# Mutating a minibinder against sporulation initiation phosphotransferase F

The target was sporulation initiation phosphotransferase F from Myxococcales.

Target sequence: MKVLIADDEPRIAKSLARIIESYGYEPTLARDGLEAWELFAEDPQIWGLVITDIRMPKLDGVALVKRIRACGSDIRVVFISGHGEVPDVEGVAPAMFLAKPFRRAQLLDALNGI

Starting binder: SLSVDSLFYLTIAYASRGDEKSAKKYYDQLMKKAKPKLKDFFRMNYERQVETARRIKGKGELIQ

Co-folded model of the target and the binder:
């Protein structure tokens, strides 16, 4: 399953990619929300899941997901949230939120459960 | 007073750590402030985090 990871912190992005690869997912990394949007929009149907940080340059994670929803996609989304980073979430469902720090099992359950 | 966004973050953070008392405290405040159309979204996230935390009991690698 192809997973789009949008995170502007390379250390976190690589860690997420390594974890989900170990569970058989195929990650693609985007360094900001605009890059993530461009990758998604090129071929929206190939993606099974989006993992996004909320605060990112150019396009934040909530804005990214709202664009994805505007395409008519109901792709599952996992938001990774730092302290106080949960803006207006109207229109982003279906989605799960993980607060940093989180455990590997919490990430896996978020990917599998909605 | 705490915003809806802050209340949701605190709810999830405490639930994911297994602190059900604190999570419920912020969840109850969240649900009082939540727009009706967002209540199902907040509830689903809260309940999932509580359930997962009960199952794993704080075990496993912590990702920062």
């Amino acid at each position: 399953m192809k997973v789009l990871i949008a995170d502007d912190e390379p250390r976190i992005a690589k860690s997420l990619a390594r974890i989900i690869e170990s569970y058989g997912y195929e990650p693609t990394l985007a360094r900001d929300g605009l890059e993530a949007w461009e990758l998604f929009a090129e071929d929206p149907q190939i993606w099974g899941l989006v993992i996004t940080d909320i605060r990112m340059p150019k396009l934040d994670g909530v804005a990214l997901v709202k664009r994805i929803r505007a395409c008519g996609s109901d792709i599952r989304v996992v938001f990774i949230s730092g302290h106080g980073e949960v803006p207006d979430v109207e229109g982003v469902a279906p989605a799960m939120f993980l607060a940093k720090p989180f455990r590997r099992a919490q990430l896996l359950d978020a990917l599998n459960g909605i | 007073s705490l915003s809806v966004d802050s209340l949701f973050y605190l709810t999830i953070a405490y639930a994911s750590r297994g602190d059900e008392k604190s999570a419920k405290k912020y969840y109850d405040q969240l649900m009082k402030k939540a727009k009706p159309k967002l209540k199902d979204f907040f509830r689903m996230n809260y309940e999932r985090q509580v359930e997962t935390a009960r199952r794993i009991k704080g075990k496993g690698e912590l990702i920062q």

Every structure and binding outcome described here was predicted by computation, and none was measured.

Design 1. With the starting binder as the working design, Lys59Arg kept predicted affinity at about baseline. In the binder's C-terminal loop, lysine and arginine alike only grazed the target's Arg103, so the exchange probably had little to act on. The mutation was not kept.

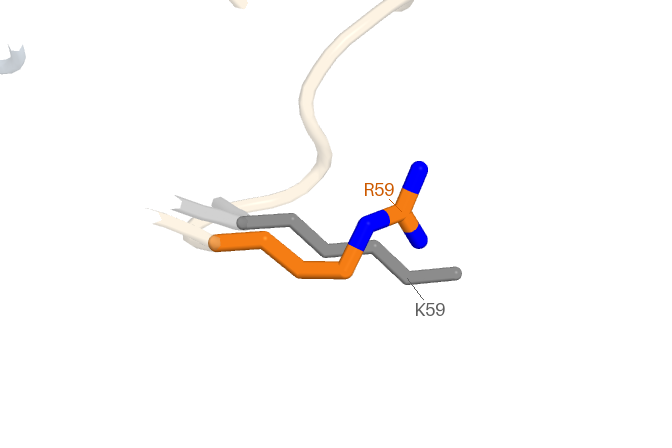
Lys59Arg, with the old side chain gray and the new one orange; target residues, blue in the close-ups, are too distant to appear here. In every panel, a dashed line is a polar contact in that particular model; some don't hold up in repeat predictions, and the text doesn't count them.

Design 2. When the binder took on Asp5Phe, its predicted engagement with the target was preserved. In helix 1, the aspartate had rested on the target's Val86 and Pro87, and the ring also reached Asp88 and Val89. Binder Phe42 lost its own contact with Val89, perhaps cancelling any benefit. Asp5 stayed.

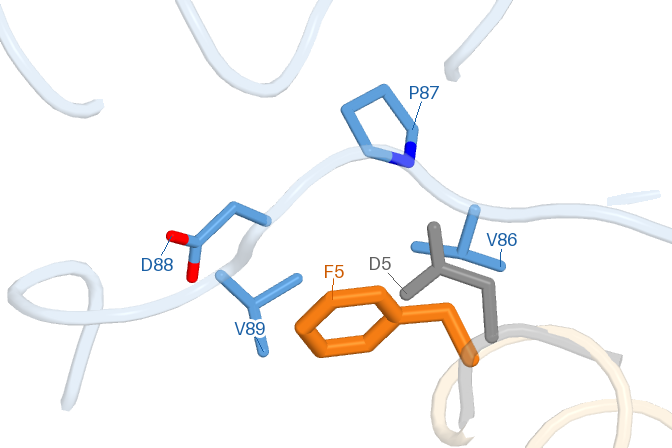
Asp5Phe with target Val86, Pro87, Asp88 and Val89.

Design 3. I'd call Ile56Lys + Glu61Arg a heavy loser for predicted binding. The variant could not be placed reliably on the target. Binder Ile56, in helix 3, had lain against target Arg103, Ala105 and Gln106, while loop residue Glu61 had formed a salt bridge and a backbone hydrogen bond with target Arg104. Positive charges facing these arginines were plausibly repelled, though neither mutation was tested alone.

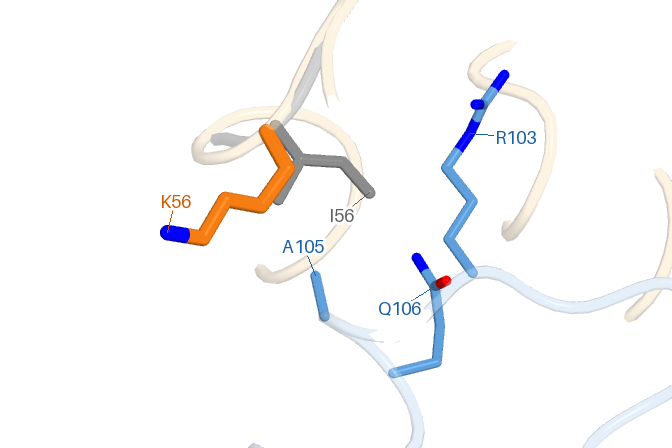
Ile56Lys with target Arg103, Ala105 and Gln106.

Design 4. Judged against the working design, the Phe8Glu + Leu62Val variant's modelled hold was far looser. No dependable complex emerged. Phe8 in helix 1 had touched the target's Phe97, and Leu62 in the loop had covered target Pro101, Phe102 and Arg103. Charging one hydrophobic contact or shortening the other could each explain the loss.

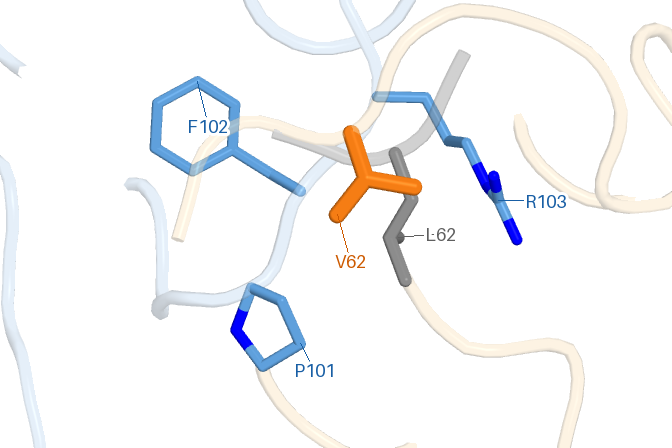
Leu62Val with target Pro101, Phe102 and Arg103.

Design 5. With Gly58Lys in place, predicted binding was much weaker than for the working design. The binding mode became uncertain. The backbone of binder Gly58 had hydrogen-bonded to target Arg103. Glycine can adopt backbone angles that other residues resist, so this loop may have needed that freedom, and a positive charge near the arginine may have added to the cost.

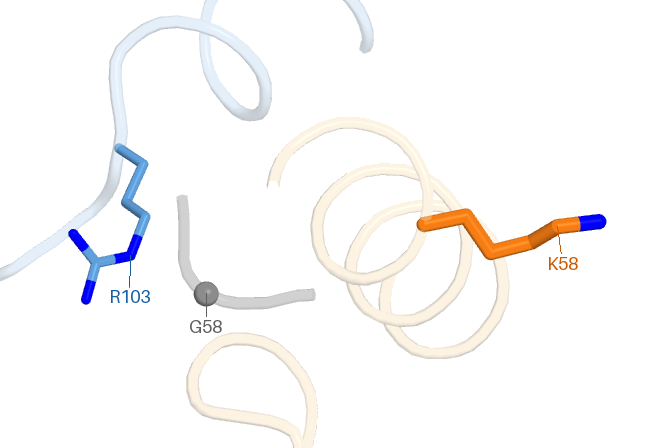
Gly58Lys, laid onto the earlier design's pose, with target Arg103.

Design 6. Relative to the working design, Ser16Asp + Leu62Ala sharply lowered predicted affinity. The variant found no convincing position. Ser16 in helix 1 had made a backbone hydrogen bond to target Gln106. Aspartate brought a charge to that site, while alanine removed most of the side chain that had covered target Pro101 to Arg103. Either could have been responsible.

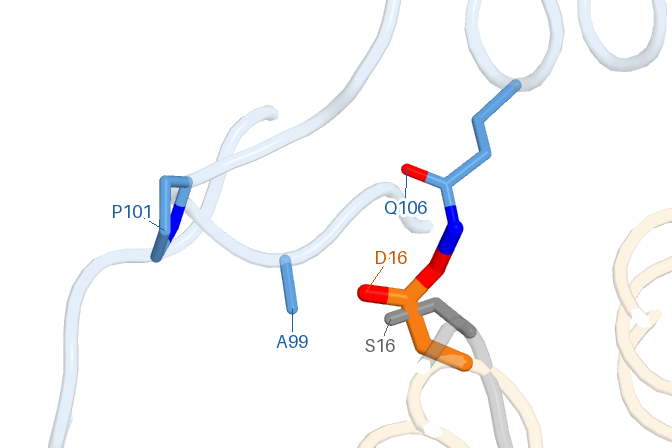
Ser16Asp with target Ala99, Pro101 and Gln106.

Design 7. Once the binder carried Arg17His, its expected engagement was essentially unchanged. The helix 1 arginine had only brushed target Lys100 and Pro101, whereas histidine sat against Pro101 and hydrogen-bonded to its backbone. The contacts did not explain why this brought no gain, and the mutation was left behind.

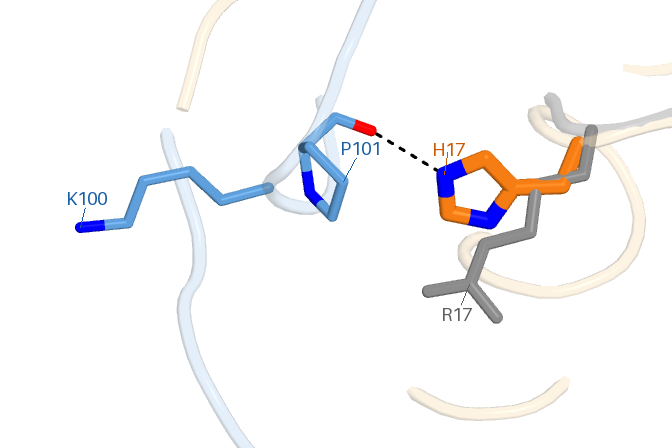
Arg17His with target Lys100 and Pro101.

Design 8. I'd count Arg55Glu a loser for modelled binding. Arg55 in helix 3 had formed a salt bridge with the target's Asp109, and glutamate, sharing the aspartate's charge, made no lasting contact. Binder Arg48 took up a salt bridge with Asp109, but this apparently did not make up for the reversal.

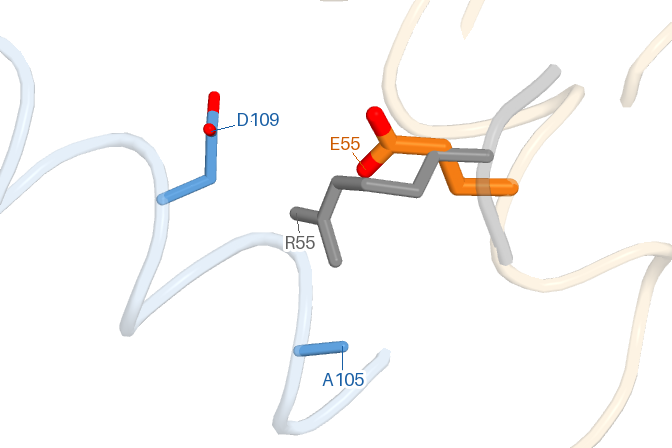
Arg55Glu with target Ala105 and Asp109.

Design 9. Beside the working design, the Asn45Ile + Ile56Met variant had a much looser predicted hold. Its placement was unreliable. Asn45 in helix 3 had hydrogen-bonded to the backbone of target Ala95 and Phe97, which an isoleucine side chain cannot do. Methionine also replaced the compact, branched residue against target Arg103, Ala105 and Gln106, so the blame could not be divided.

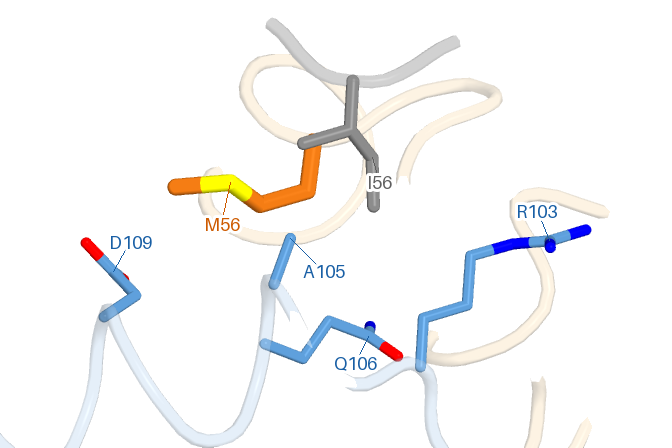
Ile56Met with target Arg103, Ala105, Gln106 and Asp109.

Design 10. With Asp5Ile + Glu61Gln, computed binding was weaker than for the working design. Isoleucine touched the same target residues as aspartate, Val86 and Pro87. Glutamine lost both the salt bridge and the backbone hydrogen bond to target Arg104, and binder Tyr9 left target Ser81. The loosened loop was a plausible cause, but it was not isolated.

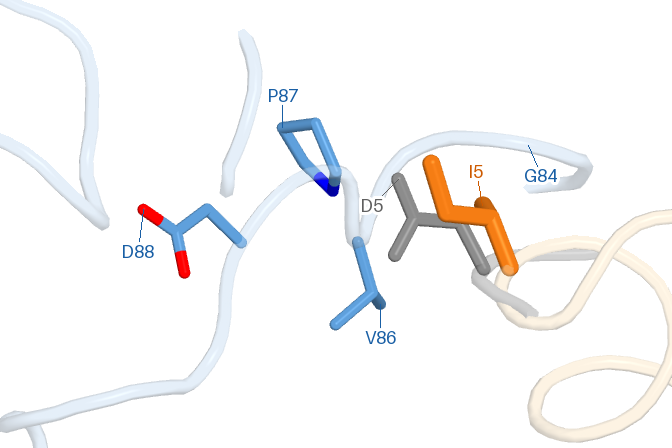
Asp5Ile with target Gly84, Val86, Pro87 and Asp88.

Design 11. Against the working design, Leu62Pro + Ile63Arg greatly lowered predicted affinity. No trustworthy arrangement was found. Near the binder's C-terminus, Ile63 had nestled against target Ile19 and Phe102, pairing its backbone with that of Phe102. Arginine probably suited this hydrophobic spot poorly, and proline may have distorted the adjoining backbone while giving up leucine's reach.

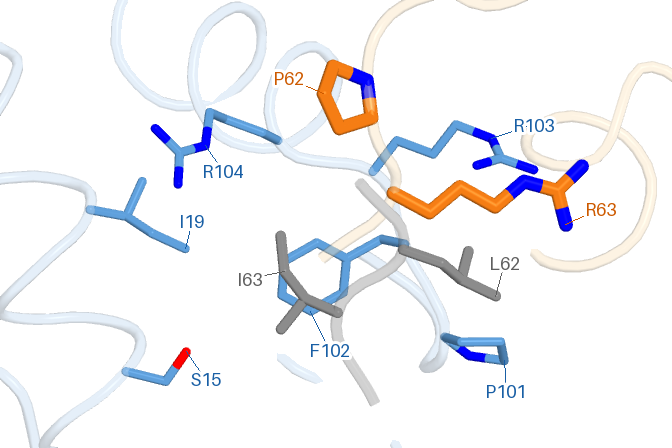
Leu62Pro + Ile63Arg, laid onto the earlier design's pose, with target Ile19, Pro101, Phe102, Arg103 and Arg104.

Design 12. When the binder took on Arg17Gln + Gln49Asn, its predicted engagement was enhanced. Gln17 gained a hydrogen bond to the backbone of target Pro101, and the shorter Asn49 in helix 3 retained the one to the backbone of target Phe97. His17 had bonded to Pro101 without benefit, so that bond alone was not a convincing explanation. Both mutations entered the working design.

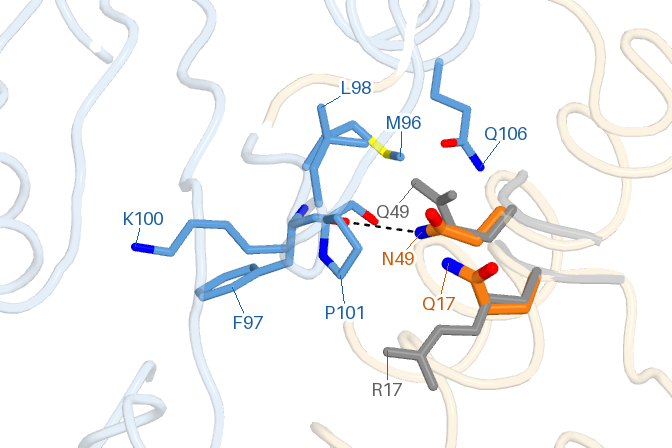
Arg17Gln + Gln49Asn with target Met96, Phe97, Leu98, Lys100, Pro101 and Gln106.

Design 13. I'd call Phe8Tyr + Gly58Tyr a severe loser for predicted binding. The complex could not be modelled with confidence. Binder Phe8 had been lying against target Val86 and Phe97, and Gly58 had supplied its backbone hydrogen bond to target Arg103. A hydroxyl in the hydrophobic patch or a bulky ring in the loop could each have interfered.

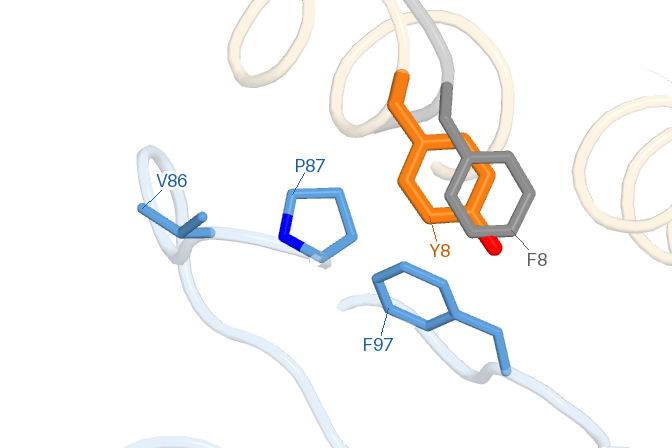
Phe8Tyr with target Val86, Pro87 and Phe97.

Design 14. Judged against the working design, the Tyr9Asp + Gly58Asp variant's predicted hold was looser. In helix 1, Tyr9 had spread over target Ser81, Gly82 and His83, and aspartate traded this for a hydrogen bond to the backbone of target Gly84. Asp58 made no persistent contact, and binder Ile56 also lost touch with target Arg103. Both sites seemed to suffer, although a defined complex survived.

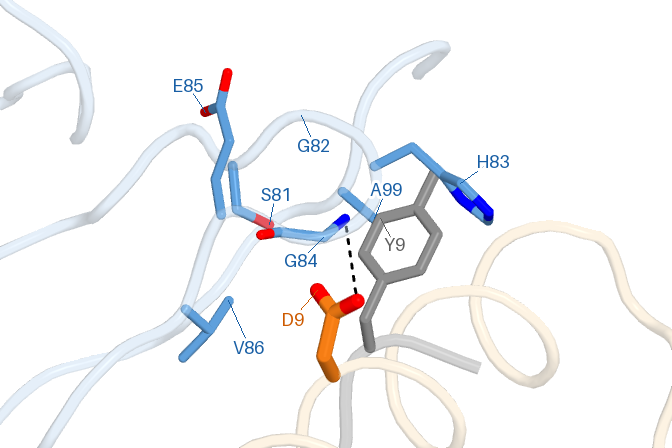
Tyr9Asp with target Ser81, Gly82, His83, Gly84, Glu85 and Val86.

Design 15. With Phe8Tyr alone, modelled binding was far weaker than for the working design. Again no reliable placement emerged, so this mutation could have accounted for design 13 by itself. Tyrosine adds only a hydroxyl, which suggested that the site at target Val86 and Phe97 had no room or no partner for a polar group.

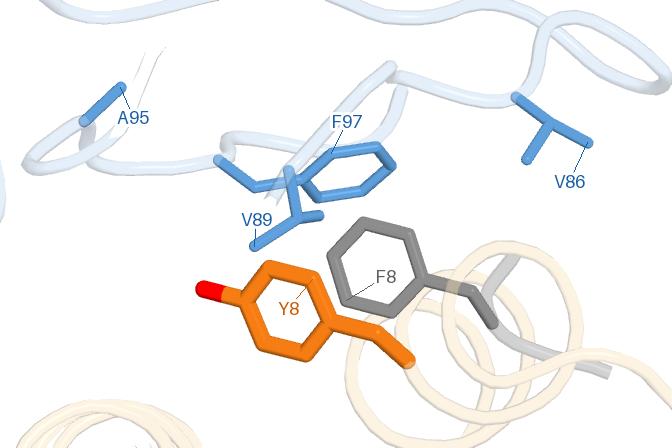
Phe8Tyr with target Val86, Val89, Ala95 and Phe97.

Design 16. Compared with the working design, Gly60Glu + Glu61Gln steeply lowered predicted affinity. Glu60 formed a salt bridge with target Arg103, but the backbone hydrogen bonds from binder positions 58 and 60 to that arginine disappeared. Gln61 lost the backbone pairing with target Arg104. The new charge pair apparently could not replace a well-seated loop.

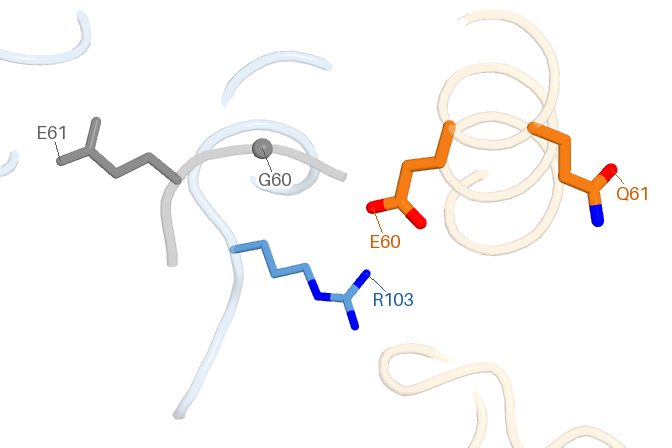
Gly60Glu + Glu61Gln, with the old binder laid onto the new pose, and target Arg103.

Design 17. When the binder took on Asp5Leu, its expected engagement was impaired. Leucine extended the contact from target Val86 to Pro87 and Asp88, while the distant binder Arg48 lost a hydrogen bond to the backbone of target Asp109. The local contacts did not explain the decline, but as with phenylalanine, covering more surface here did not help.

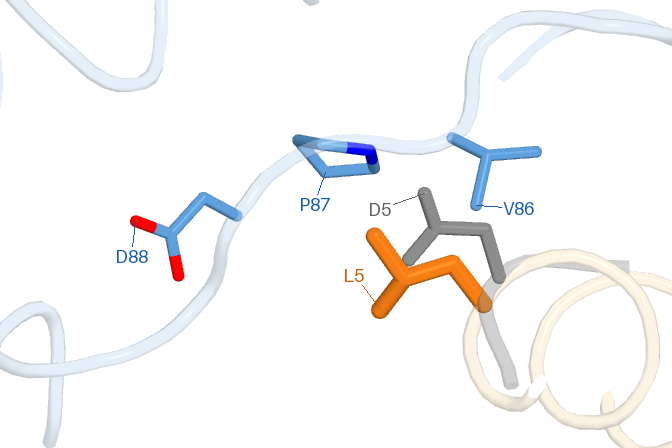
Asp5Leu with target Val86, Pro87 and Asp88.

Design 18. I'd call Ser16Thr a big winner for predicted binding. Threonine kept the backbone hydrogen bond to target Gln106 and added packing against target Phe102, probably through its extra methyl group. Binder Tyr9, Ile12 and Gln64 gained contacts with target Glu85, Leu98 and Pro101, respectively, suggesting a closer fit overall, although Arg48 again lost its bond to target Asp109. Thr16 joined the working design.

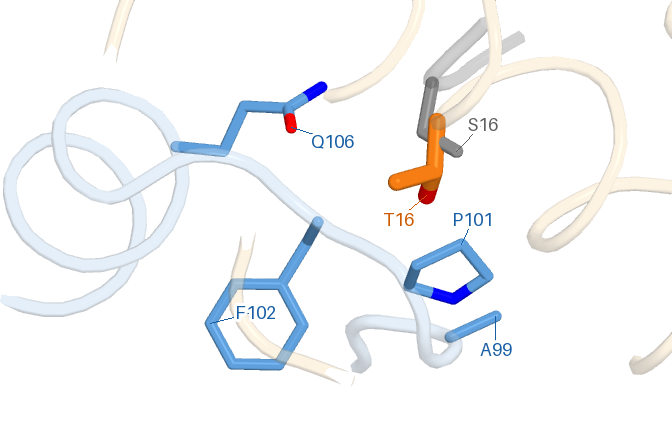
Ser16Thr with target Ala99, Pro101, Phe102 and Gln106.

Design 19. Judged against the working design, the Asp5Lys + Phe41Leu variant's predicted hold was firmer. Asp5 had by now come close to the like-charged target Glu85, and lysine packed against that residue while keeping a backbone hydrogen bond with target Val86. In helix 3, Leu41 held target Val89 and Phe97 but gave up Val92, Ala93 and Ala95. Binder Ser6 gained a hydrogen bond to Glu85, and Leu38 met target Val89 and Glu90. Relief of repulsion may have helped, though neither mutation was isolated. Both were kept.

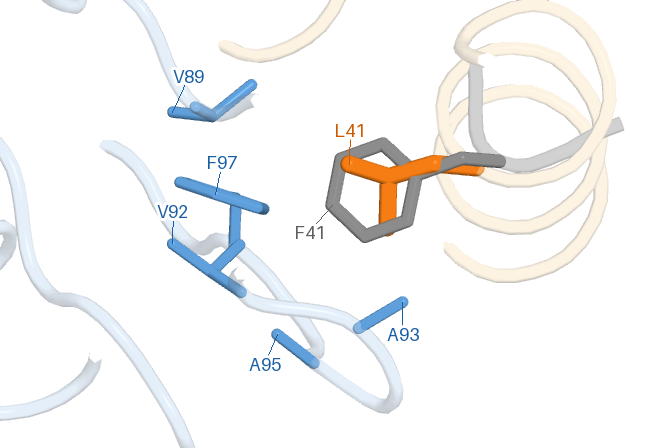
Phe41Leu with target Val89, Val92, Ala93, Ala95 and Phe97.

The best design carried Asp5Lys + Ser16Thr + Arg17Gln + Phe41Leu + Gln49Asn. It had a confidently modelled interface and was predicted to bind far better than the starting binder.

Final binder: SLSVKSLFYLTIAYATQGDEKSAKKYYDQLMKKAKPKLKDLFRMNYERNVETARRIKGKGELIQ

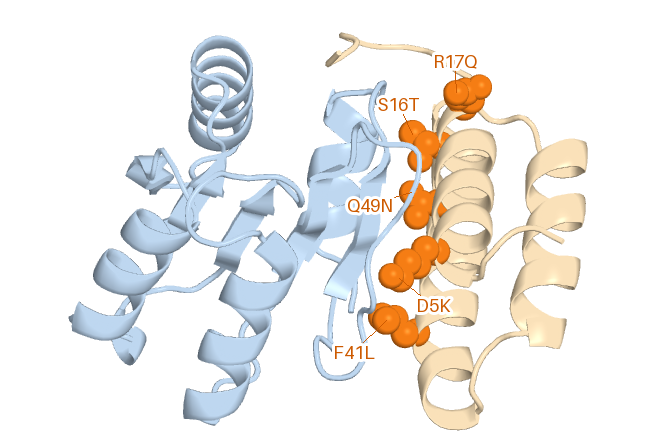
The final complex, with the target pale blue, the binder pale orange and the side chains that differ from the start as orange spheres.

The predictions favored hydrophobic side chains against the target's nonpolar patches: Phe8 on Val86 and Phe97, Leu62 on Pro101 to Arg103, and Ile63 on Ile19 and Phe102. Threonine at binder position 16, reaching target Phe102, gave the clearest gain from a single mutation. Along the target's strand, the favored design used the amides of Asn45 and Asn49 to bond to the backbone of Ala95 and Phe97.

They also favored complementary charges, with binder Arg55 facing target Asp109, Glu61 facing target Arg104 and, less certainly, Lys5 near target Glu85. Beside target Arg103, they favored keeping binder Ile56, Gly58 and Gly60, though only position 58 was changed alone.

The changes to avoid, on these predictions, were a polar group at binder position 8, lysine in place of Gly58 and a negative charge at 55. Shortening Leu62 or removing the charge of Glu61 also looked risky, but was seen only in paired mutations. Extra hydrophobic bulk at position 5 brought no predicted benefit.